# Sequence variants of a nanobody against the SufBD protein

The target is the SufBD protein from Oscillospiraceae, numbered sequentially like the binder.

Target sequence: MRGRAMTPVTQPELARLLEGLRDRNAAEGYACLKQLLAESGRTAAVYPHWDALIALTEEESAYLRARGLLLLAANARWDTENRLDRDLERLLAHLTDKKPTVARQFLAALPQVAQARPDLAPRIRQALLCADTSAYPDSTRPLVEKDLRAALNALQTPAG

Starting nanobody, the first incumbent: QVQLVESGGGSVQAGGSLRLSCVASGDISSIYTMGWFRQAPGKEREGVAALNTRDGSTYYADSVKGRFTVSLDNAKNTVYLQMNSLKPEDTALYYCAATEVEDVDPFDPEFFPYWGQGTQVTVSA

A model of the two together, with the target as the first chain:
């Protein structure tokens, strides 16, 4: 073969990484997230586990919610089965997640979802415009509001 | 891994000043945010001040704005917290913390996996 190292993660390796997202050690869980995100940028290997990723977004752990949202966003490019159509509203509820760090990470990821699914961009834009940040503390609310504005701008300028 | 060592705590009269230091070592090139948290007896740990290591942005809790300054010396891998006009309410155990997570809430300890041991600050009336 042709010199490109595009070897898919094996099923046992994928299972290990998915299990590792729940590691009680936050740094180990983050390492697994990074590897799964890198794989999602190269192949569709993670996409079949969509329902497991959706389950992460409902966890009490803010780390798990963020990891699920980031992996779902990274796999929007592989959404040949239109799973986003079913789940979009439950995902968009996290624009005002009770933890600002979860909301901020998801906001940073939303432009790639809109680029992968331009037909969903109007629904995403409407949710961004309607997001109510008033429950966030004064110390953090401006950070989320800045990220909302950045996401809106990115949806209006898909090249840049 | 990242190691954090605080110093500079002590006792001071109200109105006085202290400067805390936090020396970072290990895999520090991946750190996005360093911050200071504090915990008074019987209270929850709270964020005090933070600094984004990439763009230099600083963040302060309302209770310390105008009195505390966070800064970074890249050559020494040291974050400082200059505390002026100290009040008895500032009495607490002060912790340095760091995280690799982008877009963190700098006042929420949950997303900070690296912590120092803490240094005590006591402000007498």
């Amino acid at each position: 073969m042709r010199g490109r190292a595009m070897t898919p993660v094996t099923q046992p390796e994928l299972a290990r990484l998915l299990e590792g997202l729940r590691d009680r050690n936050a740094a180990e869980g983050y390492a697994c997230l990074k590897q799964l995100l890198a794989e999602s940028g190269r192949t569709a290997a993670v996409y079949p586990h969509w329902d497991a990723l959706i389950a992460l977004t409902e966890e009490e752990s803010a780390y798990l919610r963020a990891r699920g949202l980031l992996l779902l966003a990274a796999n929007a490019r592989w959404d040949t089965e239109n799973r986003l159509d079913r789940d979009l509203e439950r995902l968009l509820a996290h624009l005002t997640d009770k933890k600002p760090t979860v909301a901020r990470q998801f906001l940073a990821a939303l432009p790639q979802v809109a680029q992968a699914r331009p037909d969903l961009a109007p629904r995403i834009r409407q949710a961004l415009l309607c997001a109510d940040t008033s429950a966030y503390p004064d110390s953090t609310r401006p950070l989320v509001e800045k990220d909302l504005r950045a996401a809106l701008n990115a949806l209006q300028t898909p090249a840049g | 891994q990242v190691q954090l060592v605080e110093s500079g705590g002590g006792s001071v009269q109200a109105g006085g000043s202290l400067r805390l230091s936090c020396v970072a070592s290990g895999d520090i090139s991946s750190i996005y945010t360093m911050g200071w948290f504090r915990q008074a007896p019987g209270k929850e740990r709270e964020g005090v001040a933070a600094l984004n290591t990439r763009d230099g942005s600083t963040y302060y809790a309302d209770s310390v704005k105008g009195r505390f300054t966070v800064s970074l010396d890249n050559a020494k891998n040291t974050v400082y917290l200059q505390m002026n006009s100290l009040k008895p309410e500032d009495t607490a155990l002060y912790y340095c913390a760091a995280t690799e997570v982008e877009d963190v809430d700098p006042f929420d300890p949950e997303f900070f996996p690296y912590w120092g041991q803490g240094t005590q600050v006591t402000v007498s009336a």

Every structure and binding change reported here is computed by a prediction model; none has been measured in the laboratory.

## 1. Arginine in place of Tyr59

Looking at arginine in place of Tyr59, the predicted binding verdict is unfavorable, by a plain margin. Position 59 lies in CDR2 of the binder. The mutation exchanges an aromatic, uncharged side chain for a long, positively charged one. Neither the incumbent nor the variant has a reliable modelled pose, so contacts cannot explain the result. Tyr59 stays.

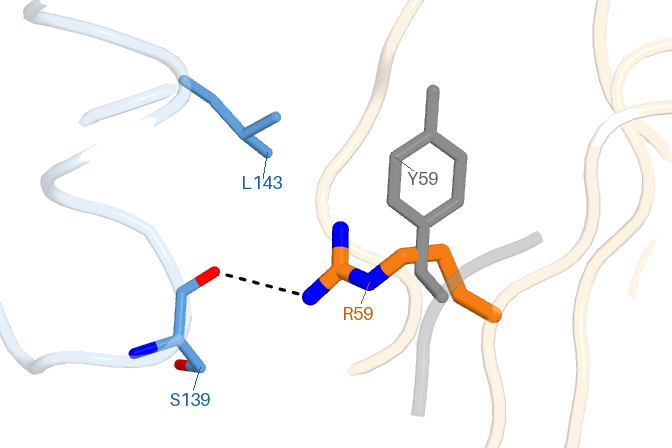
Arginine (orange) in place of the binder's Tyr59 (gray), with target residues Ser139 and Leu143 in blue. The close-ups each come from a single predicted structure, whose polar contacts are dashed; the text goes by what most predictions agree on, which may be fewer bonds.

## 2. Alanine in place of Val104 and aspartate in place of Glu110

For the binder in complex with the target, the variant with alanine in place of Val104 and aspartate in place of Glu110 is predicted to be a plainly affinity-reducing change. Both positions are in CDR3. Alanine trims a hydrophobic side chain, while aspartate keeps the negative charge on a shorter one. With no dependable pose before or after, the two effects cannot be separated or traced to contacts. The incumbent is unchanged.

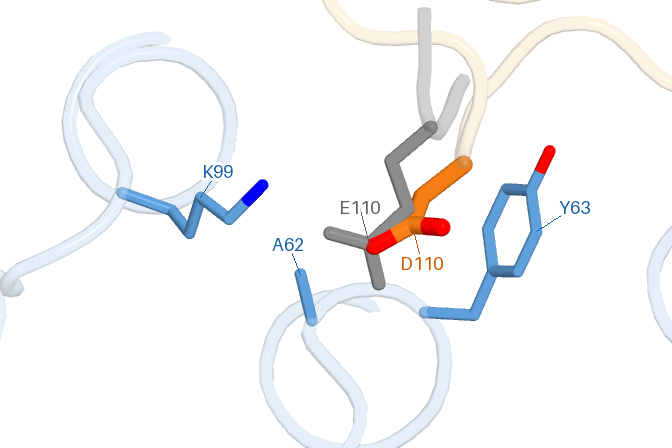
Aspartate in place of the binder's Glu110, drawn with target residues Ala62, Tyr63 and Lys99.

## 3. Leucine in place of Val104

Leucine in place of Val104 seems to hurt binding, the model predicts, and plainly so. This CDR3 mutation is conservative: leucine is hydrophobic like valine, only slightly larger. Again neither design is placed with confidence on the target, so the contacts offer no reason for the loss. Val104 is retained.

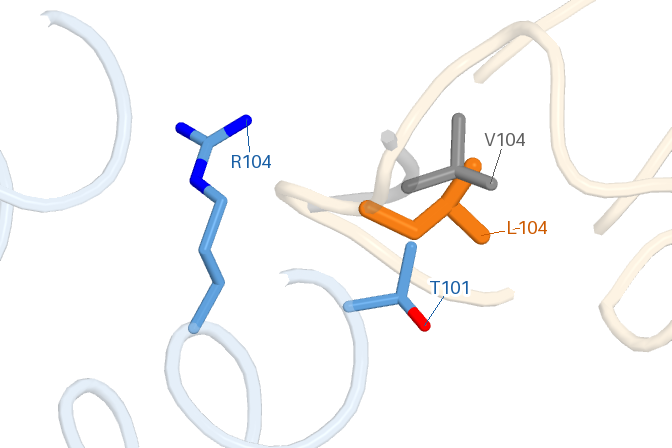
Leucine in place of the binder's Val104, drawn with target residues Thr101 and Arg104.

## 4. Glycine in place of Glu100

With glycine in place of Glu100, the binder is predicted to bind the target less tightly, a plain decline. Glycine removes the whole side chain, and its negative charge, from this CDR3 position. It also tends to make a loop more flexible. Which of these matters cannot be read from the models, since neither has a trustworthy interface. Glu100 remains in the incumbent.

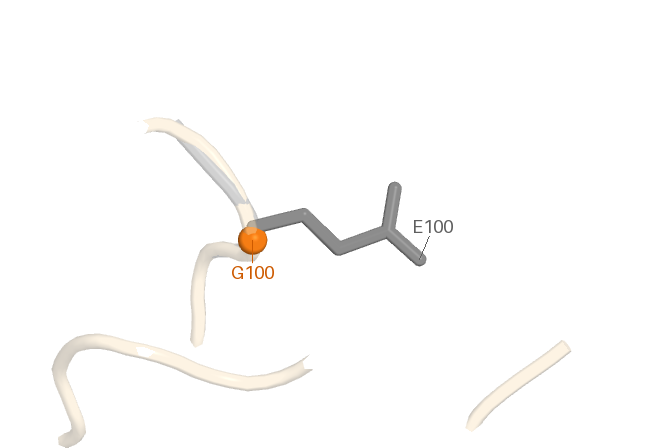
Glycine in place of the binder's Glu100, with the old binder laid onto the new pose and no target residue close enough to be drawn.

## 5. Aspartate in place of Glu102 and lysine in place of Glu110

In the presence of aspartate in place of Glu102 and lysine in place of Glu110, binding to the target appears plainly diminished in the prediction. Both mutations are in CDR3. The first shortens an acid; the second reverses a charge, which makes it the more drastic chemically. That does not prove it responsible, because the two were tested together and no firm pose exists for either design. Neither is carried forward.

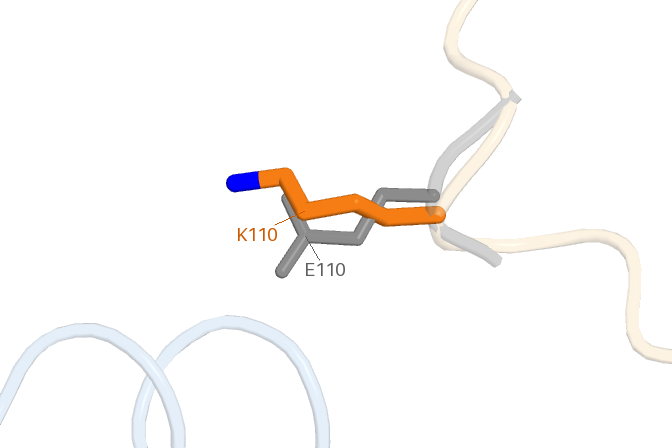
Lysine in place of the binder's Glu110, with the old binder laid onto the new pose and no target residue close enough to be drawn.

## 6. Tyrosine in place of Asp103

Looking at tyrosine in place of Asp103, the predicted binding verdict is favorable, by a large margin. The incumbent has no reliable pose, so what Asp103 does is unknown. In the variant, this CDR3 position packs against the target's Arg104 and Ala108. A likely reason is that tyrosine offers a broad aromatic surface where aspartate has only a small charged group. The variant becomes the incumbent, carrying Tyr103 forward.

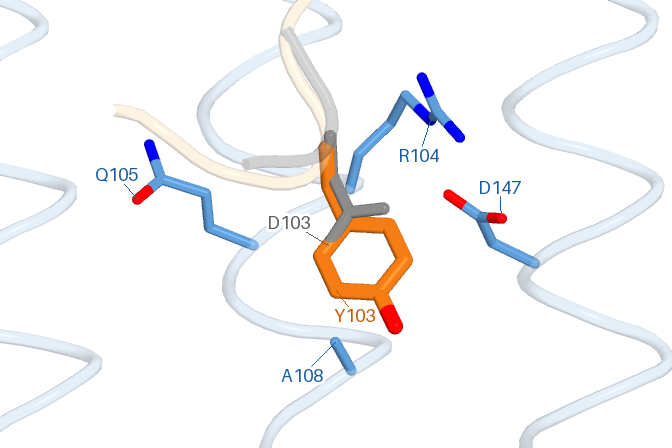
Tyrosine in place of the binder's Asp103, drawn with target residues Arg104, Gln105, Ala108 and Asp147.

## 7. Isoleucine in place of Val101, tryptophan in place of Phe112 and leucine in place of Pro113

For the binder in complex with the target, the variant with isoleucine in place of Val101, tryptophan in place of Phe112 and leucine in place of Pro113 is predicted to be a plainly affinity-enhancing change. All three are in CDR3. Ile101 keeps the packing on the target's Gln105 and adds Tyr30. Leu113 turns a marginal contact into packing on Ala26, Ala27 and Tyr30, whereas Trp112 still only grazes Tyr63. Elsewhere, the binder's Glu100 gains a salt bridge with Lys34. Added hydrophobic surface may account for the gain, though the three mutations are not separated. All are carried forward.

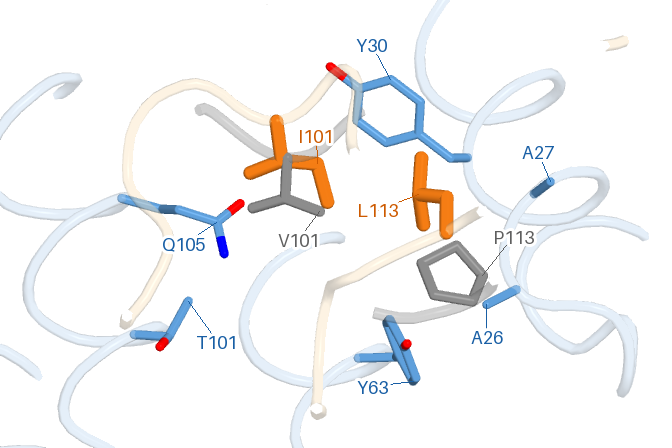
Leucine in place of the binder's Pro113 and isoleucine in place of Val101, drawn with target residues Ala26, Ala27, Tyr30, Tyr63, Thr101 and Gln105.

## 8. Valine in place of Glu100, leucine in place of Tyr103 and methionine in place of Glu110

Valine in place of Glu100, leucine in place of Tyr103 and methionine in place of Glu110 together seem to hurt binding badly, according to the prediction. In the incumbent, Glu100 pairs with the target's Lys34, Glu110 pairs with Lys99, and Tyr103 packs on Arg104, Gln105 and Ala108. The variant has no confident placement. Its replacements cannot form either salt bridge, which probably contributes, but the shares are unknown. The incumbent stands.

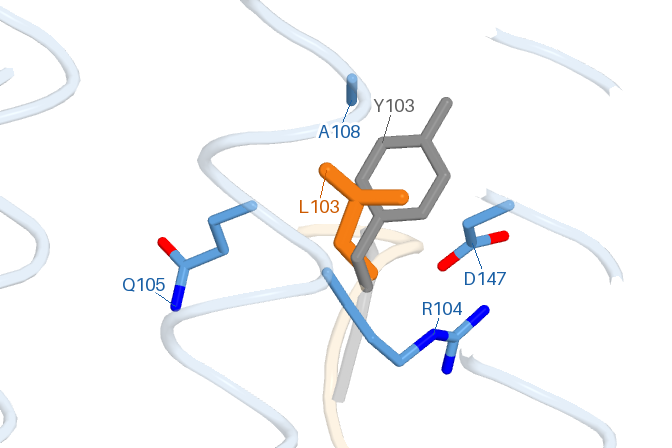
Leucine in place of the binder's Tyr103, with the variant laid onto the earlier design's pose and target residues Arg104, Gln105, Ala108 and Asp147 drawn.

## 9. Threonine in place of Glu100 and tyrosine in place of Phe111

With threonine in place of Glu100 and tyrosine in place of Phe111, the binder is predicted to bind the target far less tightly. Glu100 loses the charge that pairs with Lys34. Phe111 packs among the target's Ala62, Tyr63, Ala66, Thr101 and Val102, and tyrosine would bring a polar hydroxyl to this mostly apolar patch. Either change could be costly; the variant's uncertain pose does not say which. Both are dropped.

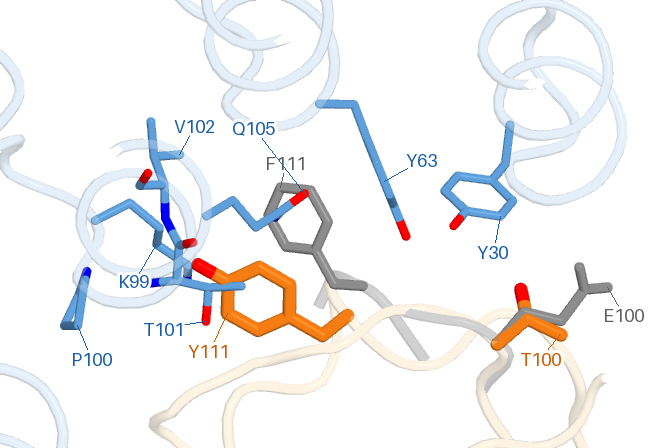
Tyrosine in place of the binder's Phe111 and threonine in place of Glu100, with the variant laid onto the earlier design's pose and target residues Tyr30, Tyr63, Lys99, Pro100, Thr101, Val102 and Gln105 drawn.

## 10. Phenylalanine in place of Glu100 and tryptophan in place of Tyr103

In the presence of phenylalanine in place of Glu100 and tryptophan in place of Tyr103, binding to the target appears greatly diminished in the prediction. Phenylalanine could still pack near the target's Tyr30 but cannot pair with Lys34. Tryptophan remains aromatic but is bulkier than the tyrosine resting on Arg104, Gln105 and Ala108. The confident pose disappears, and the missing charge is one plausible cause. The incumbent keeps both original residues.

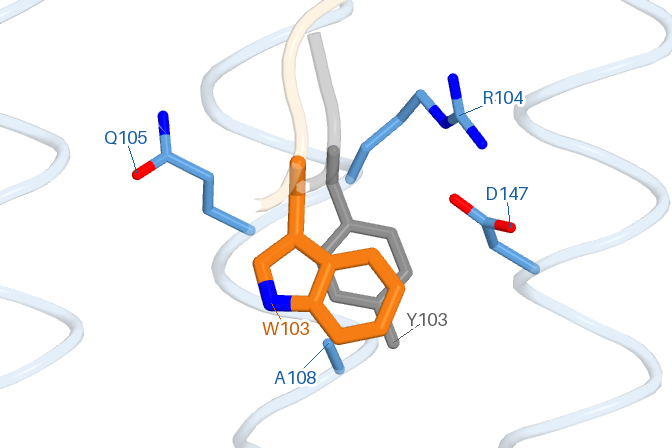
Tryptophan in place of the binder's Tyr103, drawn with target residues Arg104, Gln105, Ala108 and Asp147.

## 11. Serine in place of Glu110

Looking at serine in place of Glu110, the predicted binding verdict is strongly unfavorable. In the incumbent, Glu110 packs on the target's Tyr63 and forms a salt bridge with Lys99. Serine is short and uncharged, so it cannot replace that salt bridge, the likeliest reason for the loss. Because this mutation stands alone, the collapse of the confident pose can be attributed to it. Glu110 stays.

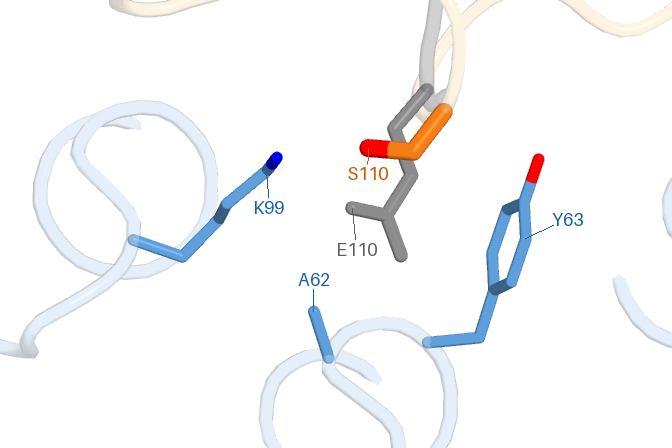
Serine in place of the binder's Glu110, with the variant laid onto the earlier design's pose and target residues Ala62, Tyr63 and Lys99 drawn.

## 12. Glutamate in place of Asp108, leucine in place of Glu110 and valine in place of Phe111

For the binder in complex with the target, the variant with glutamate in place of Asp108, leucine in place of Glu110 and valine in place of Phe111 is predicted to be a strongly affinity-reducing change. Asp108 and Glu110 both pair with the target's Lys99. Glutamate preserves the charge at 108, but leucine removes it at 110, and valine gives up the aromatic ring at 111. Losing the acid at 110 probably matters; the other contributions remain open. The pose is no longer reliable, and nothing is adopted.

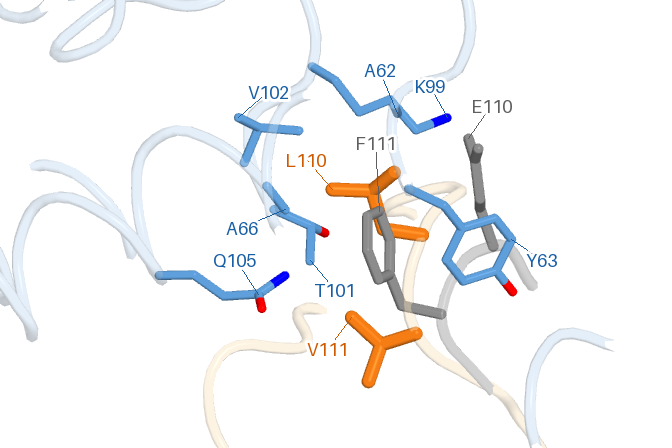
Valine in place of the binder's Phe111 and leucine in place of Glu110, with the variant laid onto the earlier design's pose and target residues Ala62, Tyr63, Ala66, Lys99, Thr101, Val102 and Gln105 drawn.

## 13. Tyrosine in place of Asp105

Tyrosine in place of Asp105 seems to hurt binding plainly, as modelled. The backbone hydrogen bond from position 105 to the target's Thr101 survives. Tyr105 even adds a hydrogen bond to Ser139 and packing on Ser139, Thr140 and Leu143. Elsewhere, Phe111 loses its backbone hydrogen bond to Tyr63, which may offset part of the gain. Overall, the contacts do not clearly explain the result. Asp105 is kept.

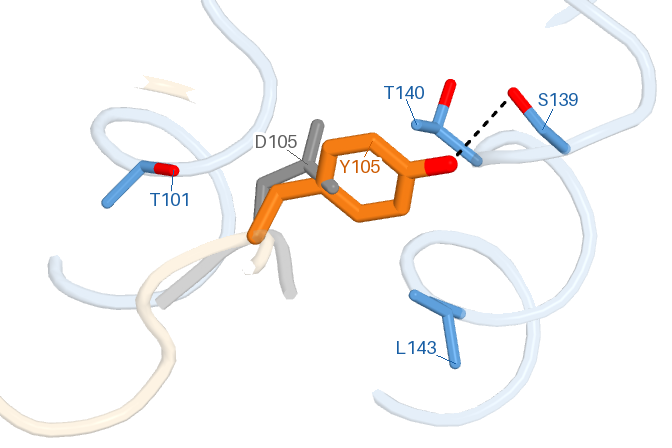
Tyrosine in place of the binder's Asp105, drawn with target residues Thr101, Ser139, Thr140 and Leu143.

## 14. Phenylalanine in place of Tyr103, tryptophan in place of Val104 and valine in place of Tyr114

With phenylalanine in place of Tyr103, tryptophan in place of Val104 and valine in place of Tyr114, the binder is predicted to bind the target far less tightly. Phenylalanine loses only the hydroxyl of Tyr103. Val104 contributes a backbone hydrogen bond to the target's Arg104, and Tyr114 packs on Ala27. Bulky tryptophan might disturb the loop, but with three mutations and no confident pose, this is only a possibility. The incumbent is unchanged.

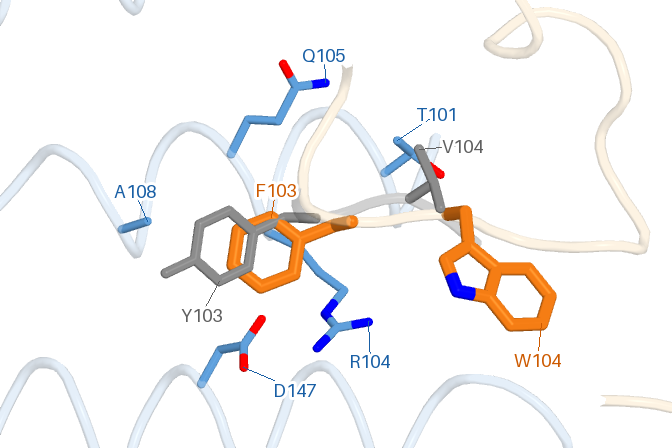
Phenylalanine in place of the binder's Tyr103 and tryptophan in place of Val104, drawn with target residues Thr101, Arg104, Gln105, Ala108 and Asp147.

## 15. Methionine in place of Phe111

In the presence of methionine in place of Phe111, binding to the target appears plainly diminished in the prediction. Methionine still packs on the target's Ala62, Tyr63 and Thr101, but contacts with Ala66 and Val102 vanish, as does the backbone hydrogen bond to Tyr63. New hydrogen bonds from Tyr103 and Glu110 do not make up the difference. The flexible chain probably fills this patch less well than the aromatic ring. Phe111 stays.

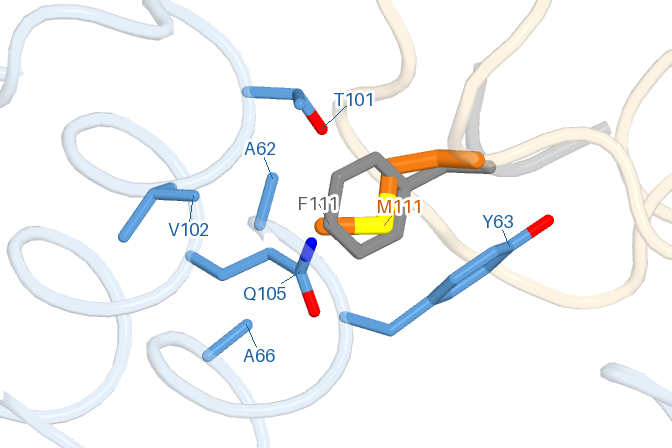
Methionine in place of the binder's Phe111, drawn with target residues Ala62, Tyr63, Ala66, Thr101, Val102 and Gln105.

## 16. Phenylalanine in place of Tyr59

Looking at phenylalanine in place of Tyr59, the predicted binding verdict is plainly unfavorable. In CDR2, Tyr59 makes only marginal contact with the target's Leu143, and phenylalanine makes no lasting contact at all. The mutation removes just a hydroxyl group. So small a change at the interface does not adequately explain the decline. Tyr59 remains.

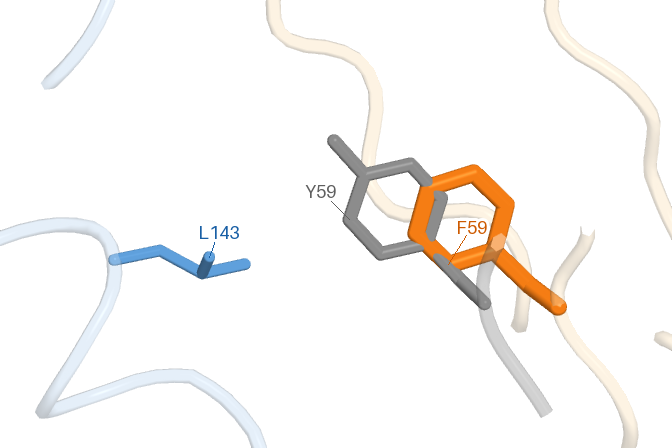
Phenylalanine in place of the binder's Tyr59, drawn with target residue Leu143.

## 17. Tyrosine in place of Thr33 and aspartate in place of Glu110

For the binder in complex with the target, the variant with tyrosine in place of Thr33 and aspartate in place of Glu110 is predicted to be a plainly affinity-enhancing change. Position 33, in CDR1, has no stable target contact before or after. Asp110 keeps the salt bridge with the target's Lys99 and packs on that lysine rather than on Tyr63. Retaining the negative charge probably makes this replacement tolerable, but the contacts do not show where the gain comes from. Both mutations enter the incumbent.

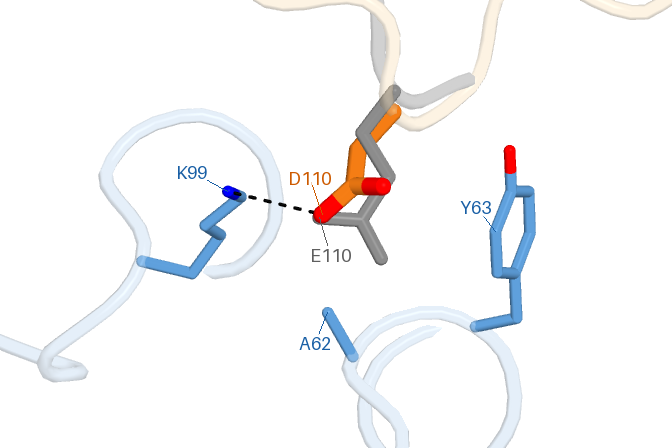
Aspartate in place of the binder's Glu110, drawn with target residues Ala62, Tyr63 and Lys99.

## 18. Tryptophan in place of Tyr103 and tyrosine in place of Asp108

Tryptophan in place of Tyr103 and tyrosine in place of Asp108 together seem to hurt binding severely, the model predicts. Tyr103 packs on the target's Arg104, Gln105 and Ala108, while Asp108 pairs with Lys99. Tyrosine at 108 cannot supply the negative charge for that pairing, a probable part of the loss. The larger ring at 103 may also fit poorly, but the test does not separate them. The incumbent stands.

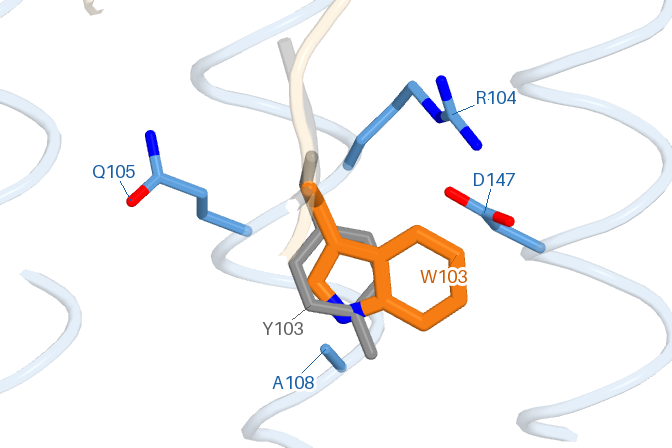
Tryptophan in place of the binder's Tyr103, drawn with target residues Arg104, Gln105, Ala108 and Asp147.

## What this target wants from a binder

The best design overall is the incumbent from variant 17, which carries Tyr33, Ile101, Tyr103, Trp112, Leu113 and Asp110. It is predicted to be far better than the starting nanobody.

Final nanobody: QVQLVESGGGSVQAGGSLRLSCVASGDISSIYYMGWFRQAPGKEREGVAALNTRDGSTYYADSVKGRFTVSLDNAKNTVYLQMNSLKPEDTALYYCAATEIEYVDPFDPDFWLYWGQGTQVTVSA

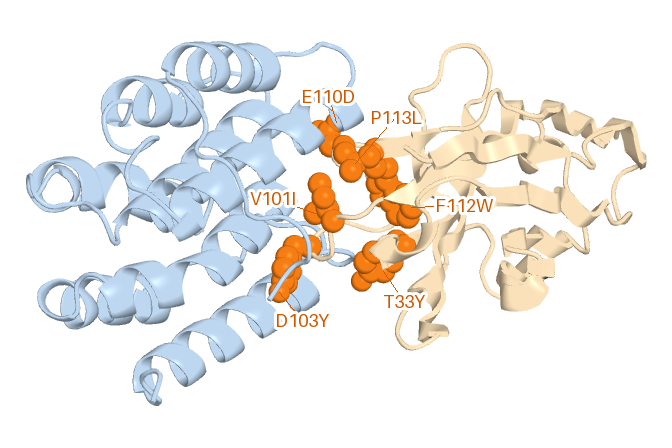
The whole final complex, with the target in pale blue, the binder in pale orange and the side chains that differ from the start as orange spheres.

The predictions favor a CDR3 that combines acids with hydrophobic and aromatic side chains. Position 110 needs an acid facing the target's Lys99: serine alone is strongly unfavorable, while aspartate is accepted in the best design. Asp108 faces the same lysine, and Glu100 pairs with Lys34. Keeping both acids is the safer choice, although their replacements were tested on the posed interface only in combinations.

Position 111 favors phenylalanine, set among Ala62, Tyr63, Ala66, Thr101 and Val102; methionine alone is worse. Tyrosine at 103 suits the surface formed by Arg104, Gln105 and Ala108. Leucine, phenylalanine and tryptophan there all appear in failed combinations, so their individual costs remain uncertain. Ile101 and Leu113 add hydrophobic packing around Tyr30, Ala26 and Ala27, but their benefit was predicted jointly with Trp112.

The predictions advise against removing the acids that face the lysines, or trading Phe111 for a flexible chain. They also favor keeping Tyr59 and Asp105, for reasons the contacts leave unclear. Tyrosine at 105 shows that additional contacts alone need not improve predicted binding.